The starting design is a nanobody (VHH) that sits against helices and an adjoining loop of its target, the ternary complex factor MIP1 leucine-zipper domain-containing protein from Brassicaceae, of which the sequence here may be one domain. All structures and binding effects come from evaluating modelled interfaces, and none is measured.

Target: MDLDMIAANLETIEDRLQELEEEKRDSEHALGRLLQHPPALYPELVGQQMQELRNRIRRLEQRISGLLRAKEALIVSGASRVALAFNRDPPGN

Starting nanobody: QVQLQESGGGLVQAGGSLRLSCAASGTISSKSVYGWYRQAPGKEREFVATIRGELIIAYADSVKGRFTISRDNAKNTVYLQMNSLKPEDTAVYYCAVKLSYSSTDVYWGQGTQVTVSS

Folding the sequences together gives this model.
């Protein structure tokens, strides 16, 4: 994978991470609102909604963690290549 | 044709900071790779840092955690922030650029002296 492809993949991962983090924050806010407003009617439905939000947050956390690992691997690969960028010329004198 | 001009060198006490700048003239893009190298008297020129884009960065082990490379594409300028300076950082610092990673043409600046006193 050349350096330009590494850079493009990193940008894609950054954009996707931002999207997933926003989705996670939205789910956390929705869960927080349900916790702040104790159920008056339909307690089984509210409980199901809360569990669905908890499951969604956990799935989003797993996806975010996977993308962060992919990002780290690409950064390491890019750093190894860019460190050699000038080695073909006489940098030592 | 690319011309590079370093600035920001000088004399500083150990533990101090300096920021080097390298202004580039000519056709420079986000695909270009900038590097900083340094050379102390009697020694070979050594790698300090490289950057491509904003995220693809490498440092020499001797400067990690103390030096930070960055770039400003609007100004065609690359920077080297040097913190926690040590006498062993004393050298002439050179900026270099390749218009792309695969290019064989390397453009070097004239160098700027950095002297770190104890």
């Amino acid at each position: 994978m050349d350096l330009d492809m590494i850079a493009a993949n990193l940008e894609t991962i950054e954009d996707r991470l931002q999207e997933l983090e926003e989705e996670k924050r939205d789910s956390e806010h929705a869960l927080g609102r349900l916790l702040q407003h104790p159920p008056a009617l339909y307690p089984e439905l509210v409980g199901q909604q809360m569990q669905e939000l908890r499951n969604r947050i956990r799935r989003l956390e797993q996806r975010i963690s996977g993308l962060l690992r992919a990002k780290e691997a690409l950064i390491v690969s890019g750093a190894s290549r860019v460190a050699l960028a000038f080695n073909r010329d006489p940098p030592g004198n | 044709q690319v011309q590079l001009q370093e600035s920001g060198g000088g004399l500083v006490q150990a533990g101090g900071s300096l920021r080097l700048s390298c202004a580039a003239s000519g056709t420079i893009s986000s695909k270009s790779v900038y590097g900083w190298y340094r050379q102390a008297p009697g020694k070979e020129r050594e790698f300090v840092a490289t950057i491509r884009g904003e995220l693809i960065i490498a440092y020499a082990d001797s400067v990690k955690g103390r030096f930070t490379i960055s770039r400003d594409n609007a100004k065609n300028t690359v920077y080297l922030q040097m913190n926690s300076l040590k006498p062993e950082d004393t050298a002439v610092y050179y900026c270099a650029v390749k218009l792309s990673y695969s290019s064989t043409d390397v453009y070097w600046g004239q160098g700027t002296q950095v002297t770190v006193s104890s």

Numbering runs sequentially along each chain and follows no antibody scheme. The binder's Val33, Tyr37, Thr50, Ala96, Lys98 and Val106 gather around Phe86 in the target loop. Binder Leu55, Ile56, Ala58 and Phe47 cover a helical surface that includes target Leu10, Val82 and Ala83, while binder Arg52 pairs with target Asp4. Each mutant is made from the incumbent, the best design so far, and compared with it.

## T50N and Y101E

Binder Thr50 rests on target Val82 and Phe86 and hydrogen-bonds to the Val82 backbone. Binder Tyr101 lies against target Leu3, Arg81 and Ala85 and bonds to the Arg81 backbone. The mutant is predicted to underperform the incumbent. It has no reliable modelled placement, so the cost cannot be assigned to either mutation.

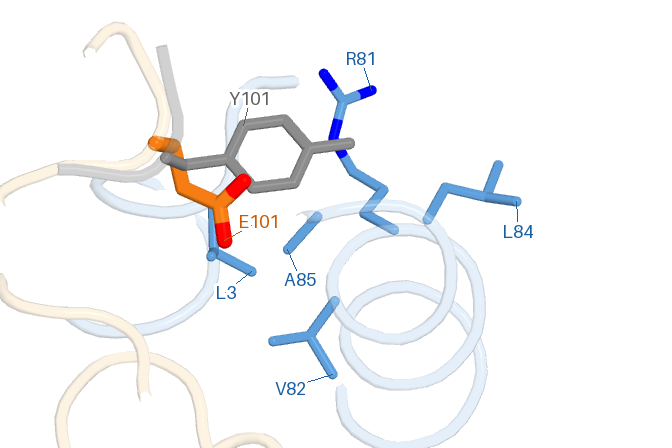
Y101E overlaid on the incumbent's pose near target Leu3, Arg81 and Ala85, with the old side chain gray, the new one orange and target residues blue. Here and below, any dashes link polar atoms that lie close in one sampled model; some don't hold up in repeat predictions, and the text doesn't count them.

## T50S and A58K

Binder Thr50 contacts target Val82 and Phe86, and binder Ala58 meets target Ala79 and Ala83. These mutations yield a binder expected to grip less firmly than the incumbent. Its pose is uncertain. Serine gives up a methyl group and lysine brings a long, charged chain to a close nonpolar contact, so either could be responsible.

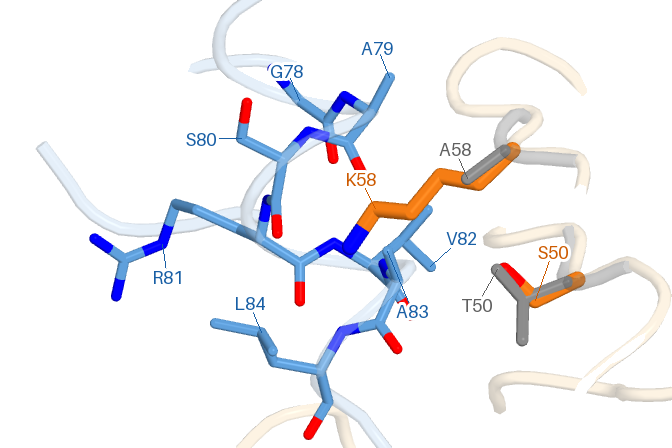
A58K and T50S overlaid on the incumbent's pose near target Ala79, Val82 and Ala83.

## R52W and T104I

Binder Arg52 touches target Leu3 and forms a salt bridge with Asp4, while binder Thr104 only grazes target Asp89. The pair is predicted to reduce affinity relative to the incumbent. No dependable pose emerges, but tryptophan cannot form the salt bridge, which is a plausible cost.

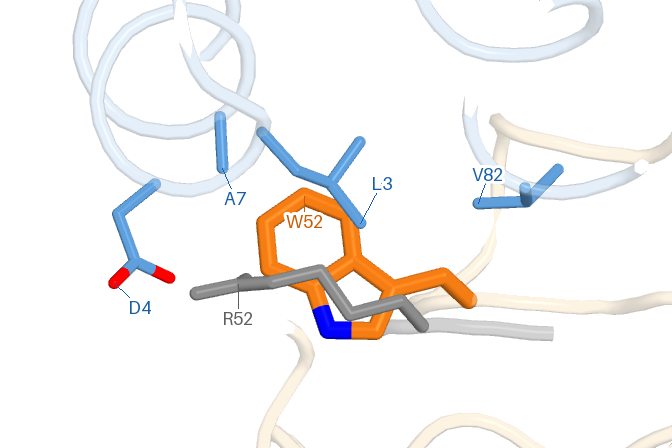
R52W near target Leu3, Asp4, Ala7 and Val82.

## K98R and Y101E

Binder Lys98 hydrogen-bonds to the backbone of target Ala85 and leans on Phe86. Binder Tyr101 covers target Leu3, Arg81 and Ala85. Set against the incumbent, the mutant shows superior computed binding, and both mutations are carried forward.

Arg98 keeps the lysine's contacts, though it lies near the positive target Arg88. Glu101 touches target Leu3 and Arg81, bonds to the Leu3 backbone and forms a salt bridge with Arg81, which may outweigh its proximity to the negative target Asp2. Elsewhere, binder Lys31, Val33 and Ile56 gain contact with target Asp4, Val82 and Ile6, respectively.

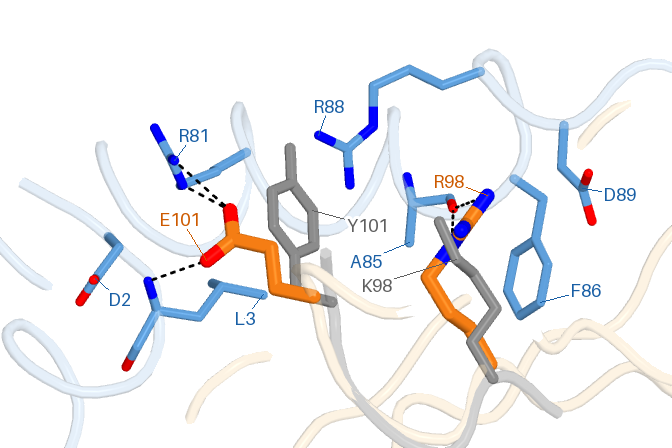
Y101E and K98R near target Asp2, Leu3, Arg81, Ala85, Phe86 and Arg88.

## L55N and I57Y

Binder Leu55 rests on target Leu10, and binder Ile57 brushes target Ala79 and Val82. Predicted affinity declines steeply from the incumbent's. The model cannot place the mutant with confidence. Polar asparagine may be a poor partner for Leu10, though the bulkier tyrosine could also contribute.

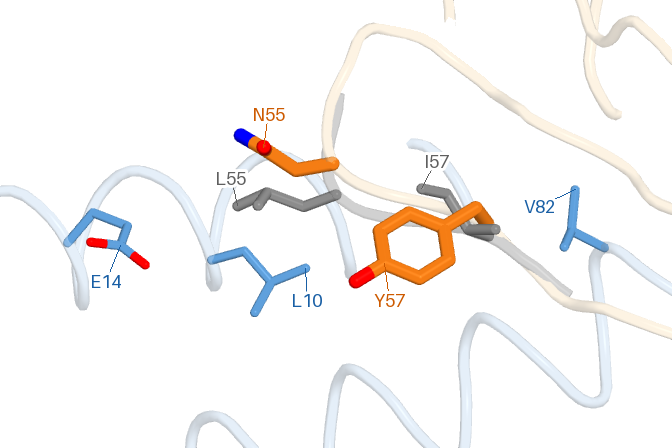
L55N and I57Y overlaid on the incumbent's pose near target Leu10, Glu14 and Val82.

## R98Y and T104F

Binder Arg98 holds the target's Ala85 backbone and Phe86, while binder Thr104 has only a glancing contact with target Asp89. In the prediction, this mutant falls behind the incumbent. Its placement is unresolved, but a rigid ring at 98 probably cannot reproduce the backbone bond made by a flexible basic side chain.

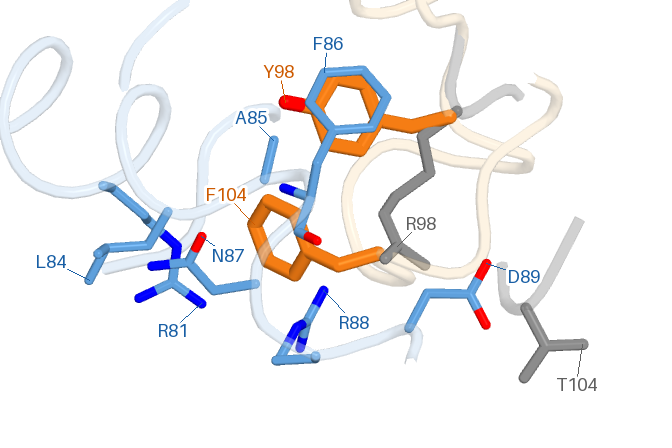
T104F and R98Y overlaid on the incumbent's pose near target Ala85, Phe86, Arg88 and Asp89.

## V33I

Binder Val33 sits against target Val82, Ala85 and Phe86. The mutation yields a binder modelled to grip more firmly than the incumbent, and it is kept. Ile33 retains Ala85 and Phe86 and reaches target Leu3 in place of Val82. Its extra carbon probably fills the nonpolar space between these parts of the target more fully.

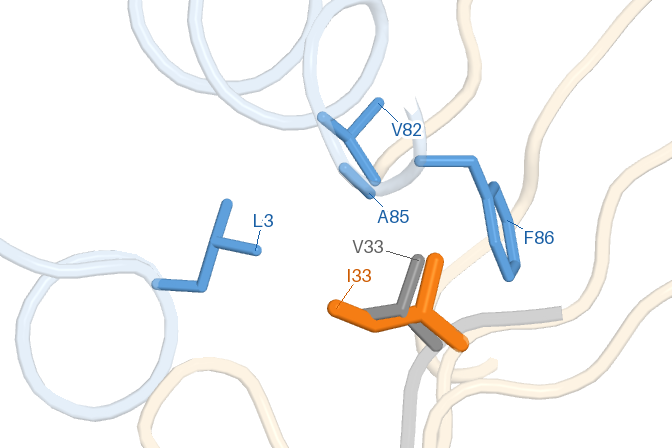
V33I near target Leu3, Val82, Ala85 and Phe86.

## K31R and E101R

Binder Lys31 touches target Asp4, and binder Glu101 links the target's Leu3 backbone with Arg81. Compared with the incumbent, the mutations are predicted to reduce affinity sharply. No trustworthy pose is available. K31R conserves charge, whereas E101R puts a positive group where the partner of target Arg81 was, making it the likelier cause.

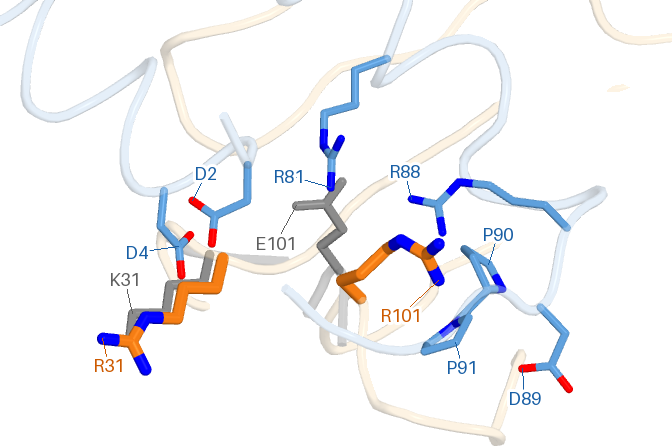
E101R and K31R overlaid on the incumbent's pose near target Asp2, Asp4, Arg81 and Arg88.

## I51W

Binder Ile51 makes only marginal contact with target Val82. The mutant's computed binding is far inferior to the incumbent's. It lacks a settled pose, and the loss of so slight a contact does not explain the result.

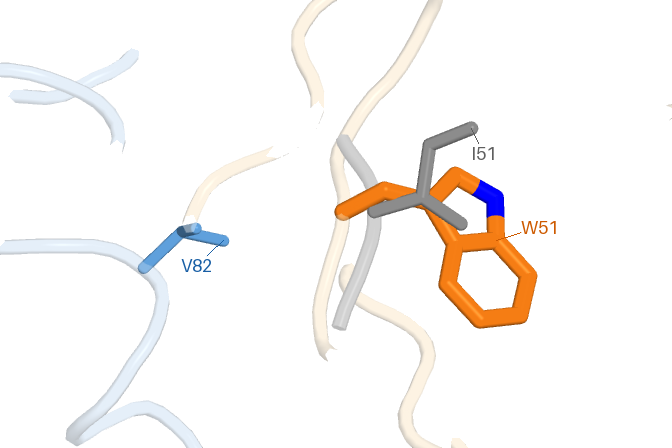
I51W overlaid on the incumbent's pose near target Val82.

## A58I and E101Q

Binder Ala58 faces target Ala79 and Ala83, while binder Glu101 engages target Leu3 and Arg81. Expected affinity drops well below the incumbent's. The binding geometry is uncertain. Isoleucine may crowd the target alanines, and glutamine keeps glutamate's shape without the charge needed for a salt bridge.

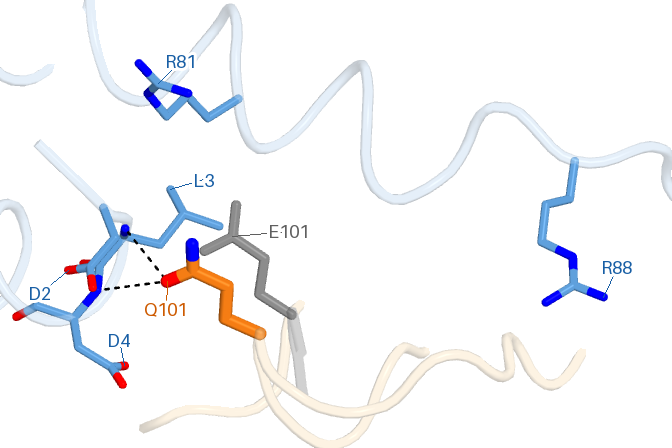
E101Q near target Asp2, Leu3 and Arg81.

## I56Y and R98S

Binder Ile56 nestles among target Leu3, Ile6, Ala7, Gly78 and Val82, and binder Arg98 contacts target Ala85 and Phe86. The mutant is predicted to underperform the incumbent by a wide margin. It cannot be positioned reliably. Tyrosine may be too large for the helical site, and serine too short to reach the Ala85 backbone.

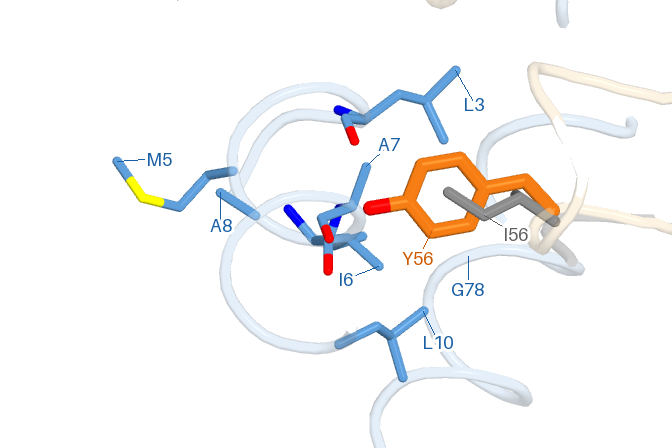
I56Y overlaid on the incumbent's pose near target Leu3, Ile6, Ala7, Leu10 and Gly78.

## I33M and R98S

Binder Ile33 meets target Leu3, Ala85 and Phe86, while binder Arg98 bonds to the Ala85 backbone beside Phe86. The resulting binder is expected to grip much less firmly than the incumbent. Again the pose is unclear. Both mutants with Ser98 fare badly, which casts suspicion on it without clearing the more flexible methionine at 33.

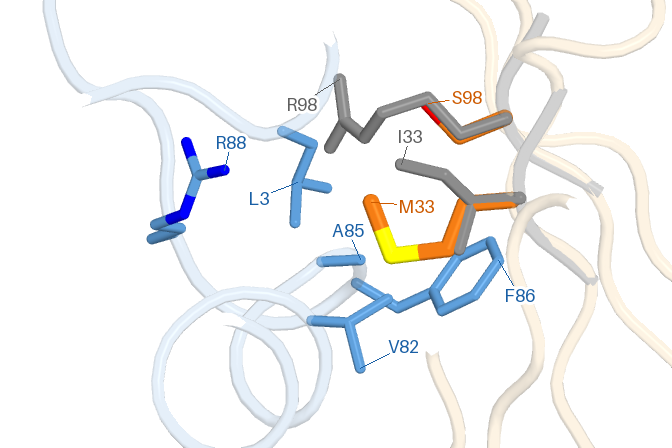
I33M and R98S overlaid on the incumbent's pose near target Leu3, Ala85 and Phe86.

## Y34F and R98K

Binder Tyr34 skims target Phe86, and binder Arg98 contacts both Phe86 and the Ala85 backbone. The pair is predicted to roughly preserve affinity, and the incumbent stays. Phe34 remains peripheral, while Lys98 makes the same contacts as arginine and sits near target Arg88. Either basic residue seems to serve, which suggests that Glu101 supplied the earlier gain from K98R with Y101E.

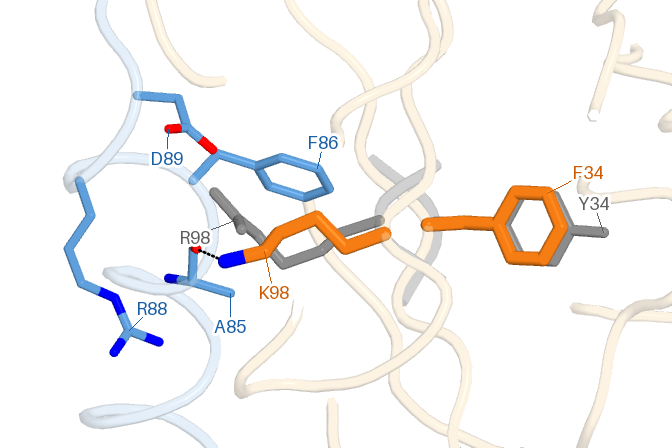
R98K and Y34F near target Ala85, Phe86, Arg88 and Asp89.

## G35E and R98Y

Binder Gly35 lies at the fringe of target Phe86, which binder Arg98 contacts along with Ala85. Set against the incumbent, the mutant shows far inferior modelled binding. No convincing pose is found. Besides the loss of the basic side chain at 98, glutamate may force bulk and charge into the nonpolar surroundings of Phe86.

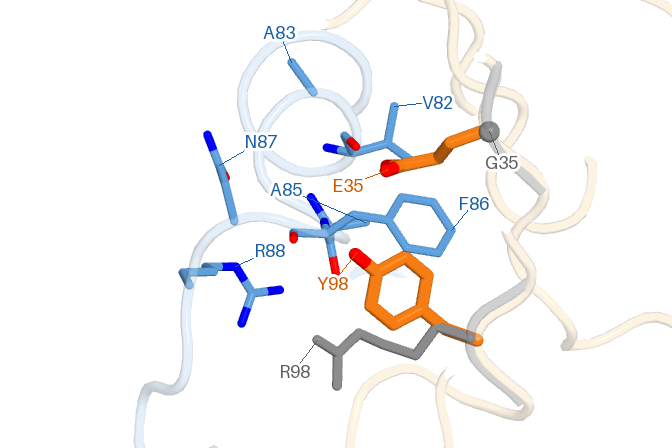
R98Y and G35E overlaid on the incumbent's pose near target Val82, Ala85 and Phe86.

## I51W and L55M

Binder Ile51 just brushes target Val82, and binder Leu55 has no consistent target contact in the current incumbent. Predicted affinity improves greatly, and both mutations are carried forward.

Trp51 still hardly meets Val82, but Met55 lies against target Leu10 and Glu14. Its longer, unbranched chain probably reaches along the helix better than leucine. Because I51W alone does badly on the same incumbent, L55M accounts for the reversal, though whether it needs Trp51 is untested.

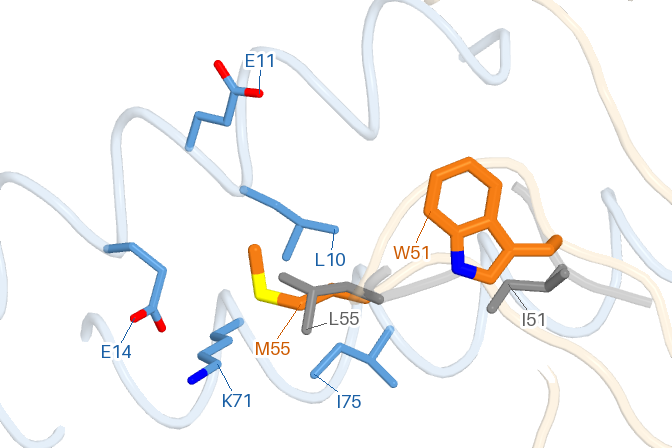
L55M and I51W, with target Leu10, Glu11, Glu14, Lys71 and Ile75 drawn.

## E101S and V106I

Binder Glu101 bonds to the target's Leu3 backbone and pairs with Arg81 near Asp2, while binder Val106 rests on target Phe86. The mutant is predicted to fall far short of the incumbent.

Ile106 still contacts Phe86, but Ser101 merely touches Leu3, without the hydrogen bond or the salt bridge. Binder Lys31 also loses a salt bridge with target Asp4. These lost polar interactions are the likely cause.

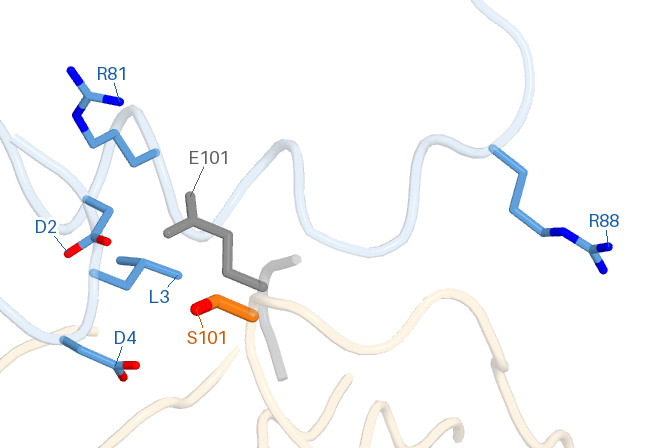
E101S near target Asp2, Leu3, Asp4 and Arg81.

## The resulting design and what the target wants

The best design carries V33I, I51W, L55M, K98R and Y101E. It is predicted to bind far better than the start, with moderate confidence in the modelled interface.

Final nanobody: QVQLQESGGGLVQAGGSLRLSCAASGTISSKSIYGWYRQAPGKEREFVATWRGEMIIAYADSVKGRFTISRDNAKNTVYLQMNSLKPEDTAVYYCAVRLSESSTDVYWGQGTQVTVSS

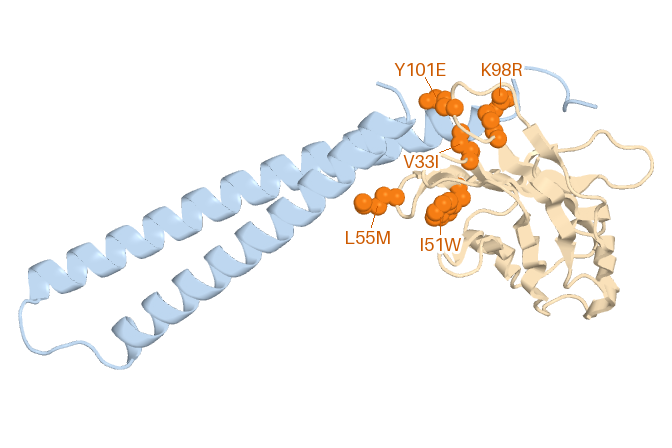
The whole final complex, with the target pale blue, the binder pale orange and side chains that differ from the start as orange spheres.

The predictions favor a largely nonpolar enclosure for target Phe86, built from binder Ile33, Tyr37, Thr50, Ala96 and Val106, with isoleucine preferred over valine at 33. Binder position 98 adds a long basic side chain, arginine or lysine, that reaches the target's Ala85 backbone. Along the helices, they favor Met55 against target Leu10 and Glu14, Ile56 among target Ile6, Ala7 and Val82, and a small Ala58 opposite target Ala79 and Ala83. The favored charges are binder Glu101 for target Arg81, and binder Lys31 and Arg52 for target Asp4.

The predictions argue against removing or reversing the charge at binder position 101, placing serine or tyrosine at 98, adding bulk at 35, 56 or 58, and replacing Thr50 or Arg52. These warnings rest on paired mutations, mostly with uncertain poses, so they are tentative for any single residue. Trp51 is favored only in the company of Met55.